Substitutions in a minibinder against a Paracoccus ribose ABC transporter

The target is a ribose ABC transporter from Paracoccus, or possibly one domain of it.

Target sequence: MLKGINPRITPEMLYVMAQMGHGDDLAIVDANFPAYALARHLPHDRVLHFAGRLPGAVQTVLTLLPLDRFVPAAATTMQVVGDPEAVPAPVAEIIPIIEQAGSSLQSVERFDFYEMTRSCFAVLQTQEGRLYGNVILKKGVIPVG

Starting binder: QSERDREIDAELERAAKKMSPQKARLRRSLFRAFKRGSPAALQAMIEIFRKEGNERMLRLLSQ

Structure prediction before any mutation:
Amino acid sequence: MLKGINPRITPEMLYVMAQMGHGDDLAIVDANFPAYALARHLPHDRVLHFAGRLPGAVQTVLTLLPLDRFVPAAATTMQVVGDPEAVPAPVAEIIPIIEQAGSSLQSVERFDFYEMTRSCFAVLQTQEGRLYGNVILKKGVIPVG
Amino acid sequence: QSERDREIDAELERAAKKMSPQKARLRRSLFRAFKRGSPAALQAMIEIFRKEGNERMLRLLSQ
């Protein structure tokens, strides 16, 4: 454990998030998500694991990771197939978390989400068992006075 | 329920004029999930409007 670092941040999470630059994406995905298959083109140390569900993972990540303010929404979720306006429970739970962090949430079709994941810097797989428990977060900058 | 839902709808429409179309659409989708009985959608709306200090919406959501 480190002073000022949330204890749920693993050493691997800390290392990866520190390496990310402005505009790099981190996918935070549910337990059923094909993380290793979609991250095949990344170094193998870029598929990380979080002990908890999606809202806890997002809240933990956002204690360190700034969200990008140069896009309308720094968070992207996966649309429910056949019902793009649906808001699954795990998505509903992260909306206030993302808004409190100063950003908003958009959604894309499932296969577009997979393509975005292939371009992410890393994938953080959670223990979220509910369907559609996925979000991609775009790293911003830490403002200086 | 029907009167509450109309009042929530009116409040969301009023607020939509002060936010991006994307954020407004998200709020309407969240309300739709709430109307369909989602406990997670209800809790999310409470957290949002508590942070915004919107006491009218909080009273409506408690009905």

Every structure and every effect on binding described here comes from computer prediction, with nothing measured in the laboratory.

What happens if the binder takes glutamate in place of Gln22, tyrosine in place of Arg27, methionine in place of Arg32 and tryptophan in place of Ile48? The set is predicted to be very damaging, and the starting design remains the parent. The arginines form salt bridges with the target's Glu99 and Glu85, which neutral replacements cannot keep, and tryptophan may be too large where Ile48 meets target Pro96. The variant has no reliable bound structure, so these reasons are inferences.

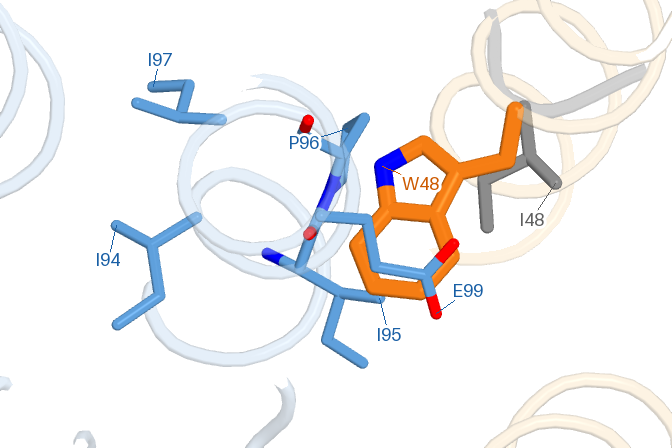
Tryptophan in place of Ile48 is overlaid on the parent's pose near target Pro96, with the old side chain gray, the new one orange and target residues blue. Dashes in these pictures mark polar contacts in a single prediction; the discussion ignores those that don't recur across predictions.

How about lysine in place of Ser29, tyrosine in place of Ala40, phenylalanine in place of Ala44 and leucine in place of Lys51? This scores far below the parent and cannot be placed with confidence. The small alanines sit against the target's Ala89, Glu93 and Pro96, where aromatic rings may not fit. The parent's hydrogen bonds from Ser29 to target Glu85 and from Lys51 to target Gln100 are also at stake.

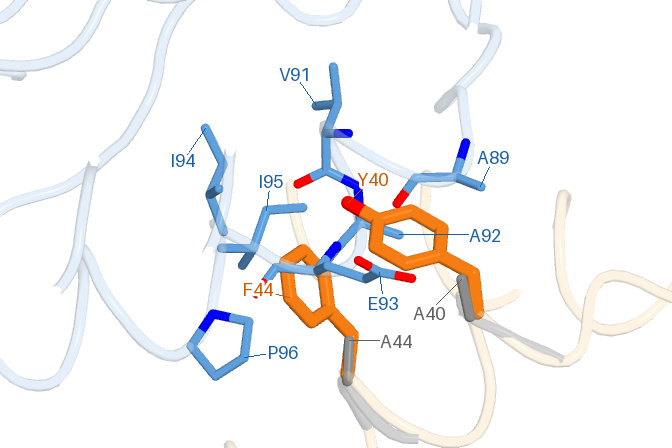
Tyrosine in place of Ala40 and phenylalanine in place of Ala44 are overlaid on the parent's pose beside target Ala89, Glu93 and Pro96.

What follows from proline in place of Ser20, arginine in place of both Lys23 and Lys51, and glycine in place of Ser29? The combination is predicted to be advantageous and becomes the parent. Arg23 turns a glancing contact with target Glu99 into a salt bridge. Arg51 keeps the contacts with target Gln100, and its broad guanidinium group adds a hydrogen bond to the target's backbone at Pro96. These gains plausibly outweigh the lost Ser29 hydrogen bond, while Pro20, in a loop, makes no lasting contact.

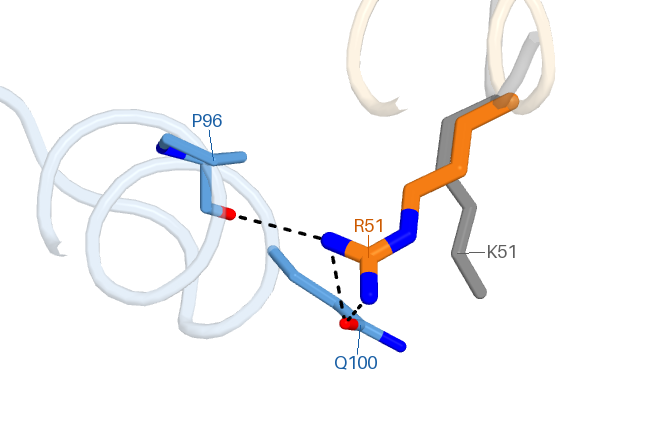
Arginine in place of Lys51 is shown with target Pro96 and Gln100.

How does this parent respond to lysine in place of Arg23, tyrosine in place of Arg27, leucine in place of Ala44 and alanine in place of Arg51? The round is predicted to be very harmful. No dependable pose emerges, but the substitutions remove the arginines paired with target Glu99 and the one holding target Pro96 and Gln100. Leucine may also crowd that proline.

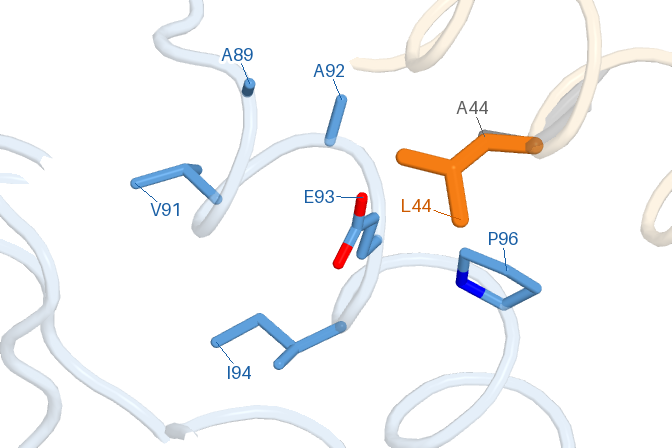
Leucine in place of Ala44 is overlaid on the parent's pose near target Ala92, Glu93 and Pro96.

What of glutamate in place of Gln22, tyrosine in place of Arg23, lysine in place of Arg32 and asparagine in place of Arg36? This variant scores above the parent, and all four are carried forward. Tyr23 gives up a salt bridge but lies against target Glu99 and Ser104 and hydrogen bonds to the backbone of target Ser103. Residue 22 moves from target Gln106 to Ser104. Lys32 loses the parent's salt bridge to target Asp83, and Asn36 makes no steady contact, so the gain probably arises around Tyr23, though nothing isolates it.

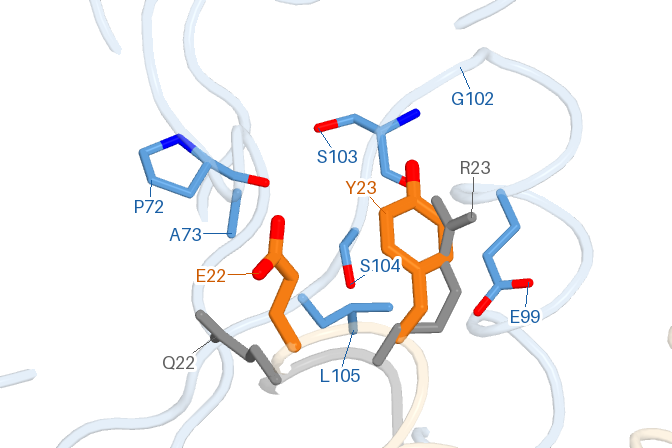
Tyrosine in place of Arg23 and glutamate in place of Gln22 appear with target Glu99, Ser103 and Ser104.

Where do glutamine in place of Tyr23, serine in place of Gly29, phenylalanine in place of Ile48 and lysine in place of Arg51 leave the design? It scores far below the parent, with its placement uncertain. Glutamine lacks tyrosine's flat packing surface, and lysine at 51 earlier made no bond to the backbone of target Pro96. Either could contribute, as could the extra bulk at 48.

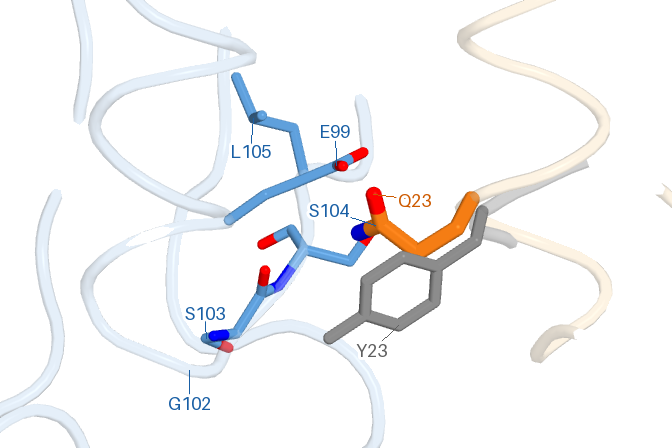
Glutamine in place of Tyr23 is overlaid on the parent's pose by target Glu99, Ser103 and Ser104.

What comes of just arginine in place of Lys32 and asparagine in place of Ala33? The pair is predicted to be harmful and is dropped. Locally both look attractive, as faint contacts give way to a salt bridge from Arg32 to target Asp83 and a hydrogen bond from Asn33 to the backbone of target Val87. But the binder shifts, and Tyr23 leaves the target's Glu99, Ser103 and Ser104 for Pro72. The new bonds seem not to repay that loss.

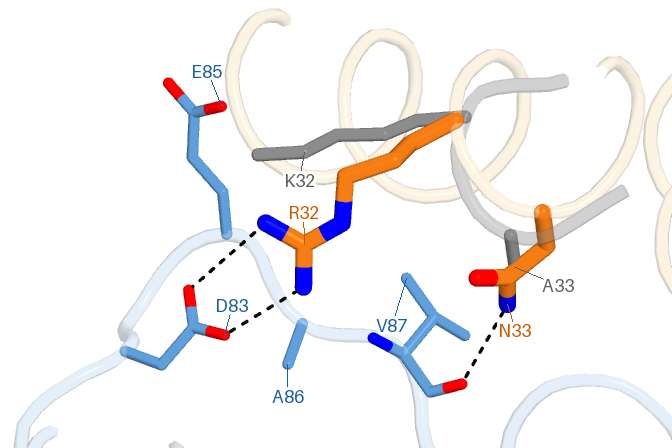
Arginine in place of Lys32 and asparagine in place of Ala33 appear with target Asp83, Glu85 and Val87.

And glutamine in place of Glu22, phenylalanine in place of Tyr23, proline in place of Ala41 and methionine in place of Ile48? The result scores below the parent. Phe23, with no hydroxyl, settles on target Pro72 and Ala73 in a shifted pose, and Gln22 lets go of target Ser104. Pro41 meets target Ala92 and Met48 reaches target Ile95 and Glu99, but this packing apparently fails to replace the lost Arg27 salt bridge and Arg51 hydrogen bond to the target's backbone.

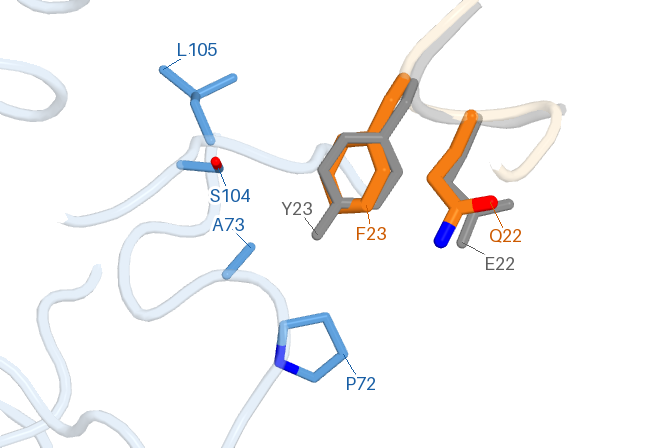
Phenylalanine in place of Tyr23 and glutamine in place of Glu22 appear near target Pro72, Ala73 and Ser104, with the parent overlaid on the new pose.

What is the effect of aspartate in place of both Glu22 and Leu26, glutamine in place of Arg27 and lysine in place of Arg51? It is predicted to be severely damaging, and no trustworthy complex results. Leu26 normally covers the target's Ile95 and Leu105, a hydrophobic patch where burying a carboxylate should be costly. Glutamine also removes a charge facing target Glu99.

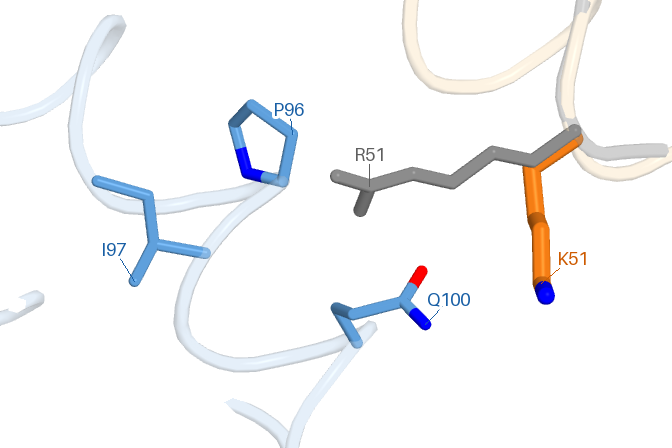
Lysine in place of Arg51 is overlaid on the parent's pose beside target Pro96 and Gln100.

How does arginine in place of Lys32 fare alongside aspartate in place of Glu52? Together they are predicted to be helpful, and this becomes the parent. Where lysine only grazed target Glu85, Arg32 rests on it and forms a salt bridge with target Asp83. The shorter Asp52 withdraws a negative charge from beside target Glu99, probably easing repulsion. Arg32 also appeared with Asn33, which casts suspicion on the asparagine in that round, although the arginine is never tested alone.

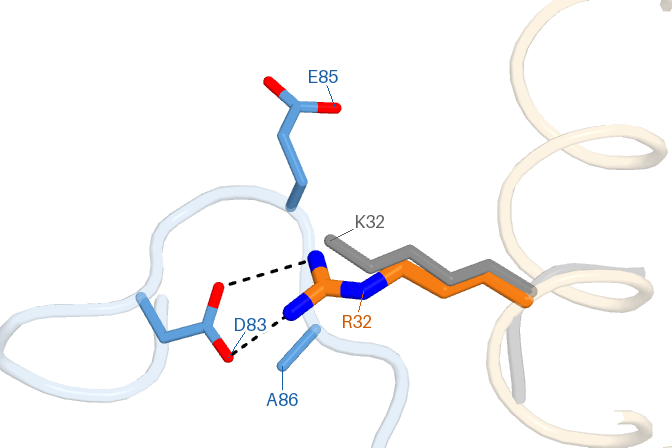
Arginine in place of Lys32 is shown with target Asp83 and Glu85.

What if the binder now has aspartate in place of Glu22, methionine in place of Leu30, glutamine in place of Arg32 and lysine in place of Arg51? It scores far below the parent and finds no convincing pose. Likely costs include the salt bridge to target Asp83, the backbone bond to target Pro96, and Leu30's fit against target Ala92 and Ile95.

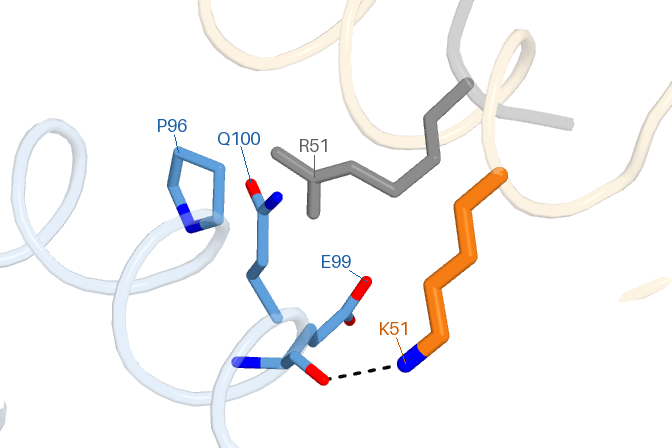
Lysine in place of Arg51 is shown with target Pro96, Glu99 and Gln100.

What do asparagine in place of Glu22 and valine in place of Glu47 bring? They are predicted to be damaging. Val47 keeps the contact with target Pro96 and adds Glu99, while Asn22 leaves target Ser104 and only brushes Gln106. The binder moves, gaining a salt bridge from its Arg28 to target Glu85 but lifting Leu26 off target Ile95 and Leu105, which may matter more.

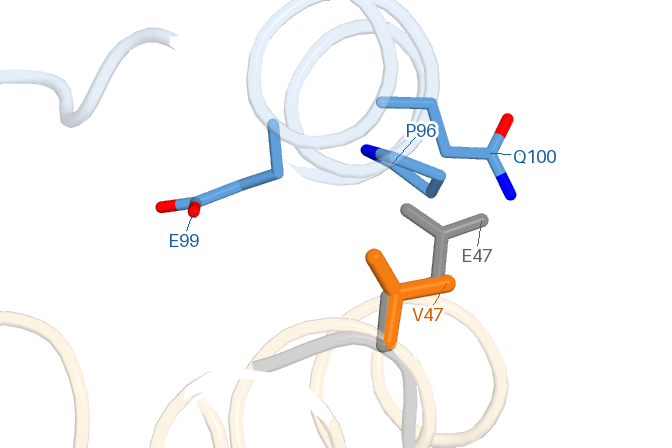
Valine in place of Glu47 appears near target Pro96 and Glu99, with the parent overlaid on the new pose.

How do phenylalanine in place of Glu22 and leucine in place of Ala33 compare? They score far below the parent. Phe22 trades target Ser104 for Pro72, Ala73 and Gln106, while Leu33, like alanine, hardly reaches the target. The ring may draw the binder out of register, since Arg27, Leu30 and Ala40 lose their contacts with the target's Glu99, Ala92 and Ala89, respectively.

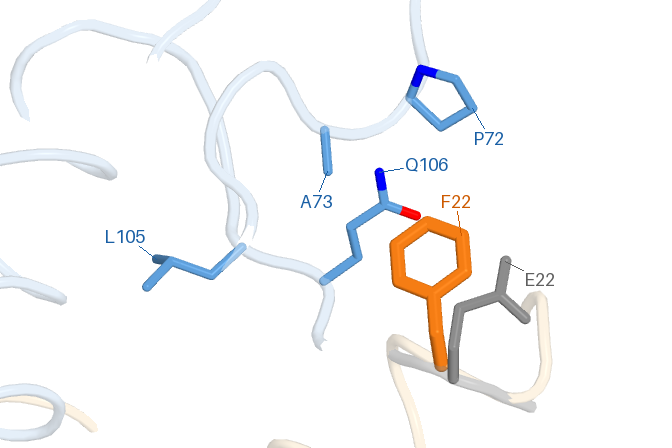
Phenylalanine in place of Glu22 appears near target Pro72, Ala73 and Gln106, with the parent overlaid on the new pose.

What about arginine in place of Glu22, phenylalanine in place of Tyr23, valine in place of Arg32 and glycine in place of Ala41? This set is predicted to be very harmful. Without a credible pose the causes are conjecture, but valine cannot pair with target Asp83, glycine may loosen the binder's third helix, and both side chains lying on target Ser104 change.

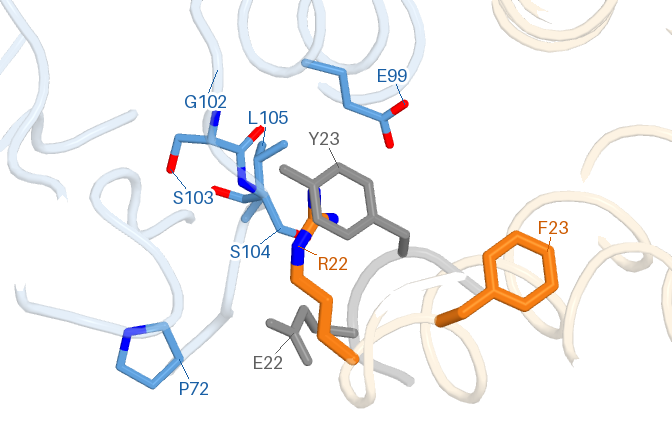
Phenylalanine in place of Tyr23 and arginine in place of Glu22 are overlaid on the parent's pose near target Glu99, Ser103 and Ser104.

How does a round go with phenylalanine in place of Tyr23, glutamate in place of Leu26, lysine in place of Ala41 and leucine in place of Ala44? The variant scores far below the parent, and its binding mode is unresolved. Two earlier suspects return, an acid facing target Ile95 and Leu105 and a bulky side chain facing target Pro96.

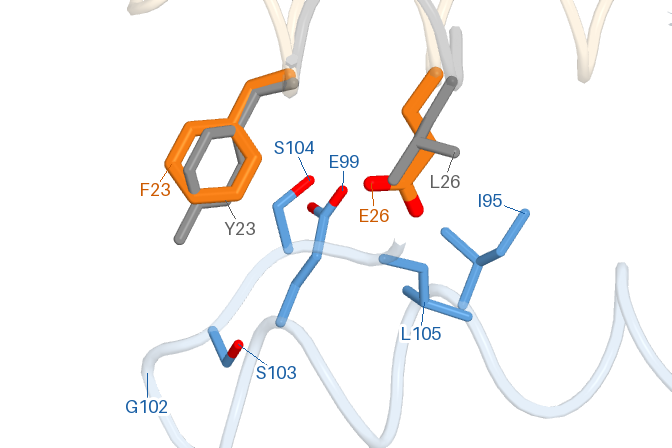
Glutamate in place of Leu26 and phenylalanine in place of Tyr23 are overlaid on the parent's pose near target Ile95, Glu99 and Leu105.

What results from glutamate in place of Tyr23 and glycine in place of Ala44? The pair is predicted to be highly damaging, with no secure placement. Glutamate removes the ring and would put a like charge beside target Glu99. Glycine loses the methyl group resting on target Pro96 and may weaken the binder's helix.

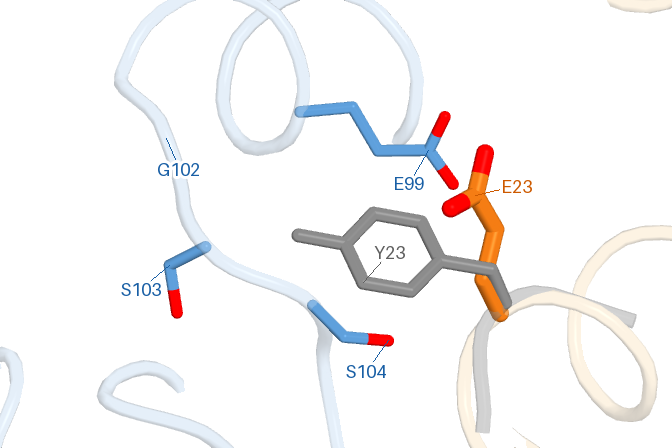
Glutamate in place of Tyr23 is overlaid on the parent's pose beside target Glu99, Ser103 and Ser104.

The best design is therefore the parent that gained Arg32 and Asp52. It scores far above the start and has a confidently predicted interface. It carries Pro20, Glu22, Tyr23, Gly29, Asn36, Arg51 and Asp52, with position 32 back at its original arginine.

Final binder: QSERDREIDAELERAAKKMPPEYARLRRGLFRAFKNGSPAALQAMIEIFRRDGNERMLRLLSQ

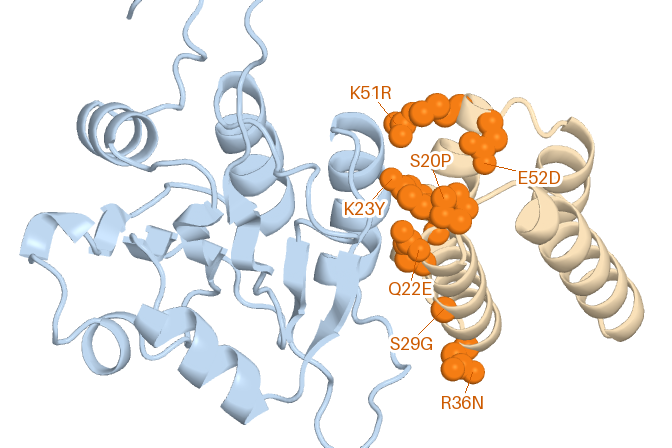
The final complex is shown with the target pale blue, the binder pale orange and the side chains that differ from the start as orange spheres.

What, then, does this target want? The predictions favor a hydrophobic center, with the binder's Leu26 and Leu30 covering target Ala92, Ile95 and Leu105. They favor small alanines at binder positions 40 and 44 against the target's helix, with Glu47 and Ile48 joining Ala44 around target Pro96. Around this center they favor arginines, at 27 for target Glu99, at 32 for target Asp83 and Glu85, and at 51 for target Gln100 and the Pro96 backbone. The binder's Tyr23 and Glu22 complete the interface along the target loop at Ser103 and Ser104.

The predictions disfavor acids at binder position 26 or close to target Glu99, bulky residues at binder positions 40, 44 and 48, loss of those arginines, and new contacts that come with a shift away from this pose. Because every round changes several residues, each preference is inferred from combinations.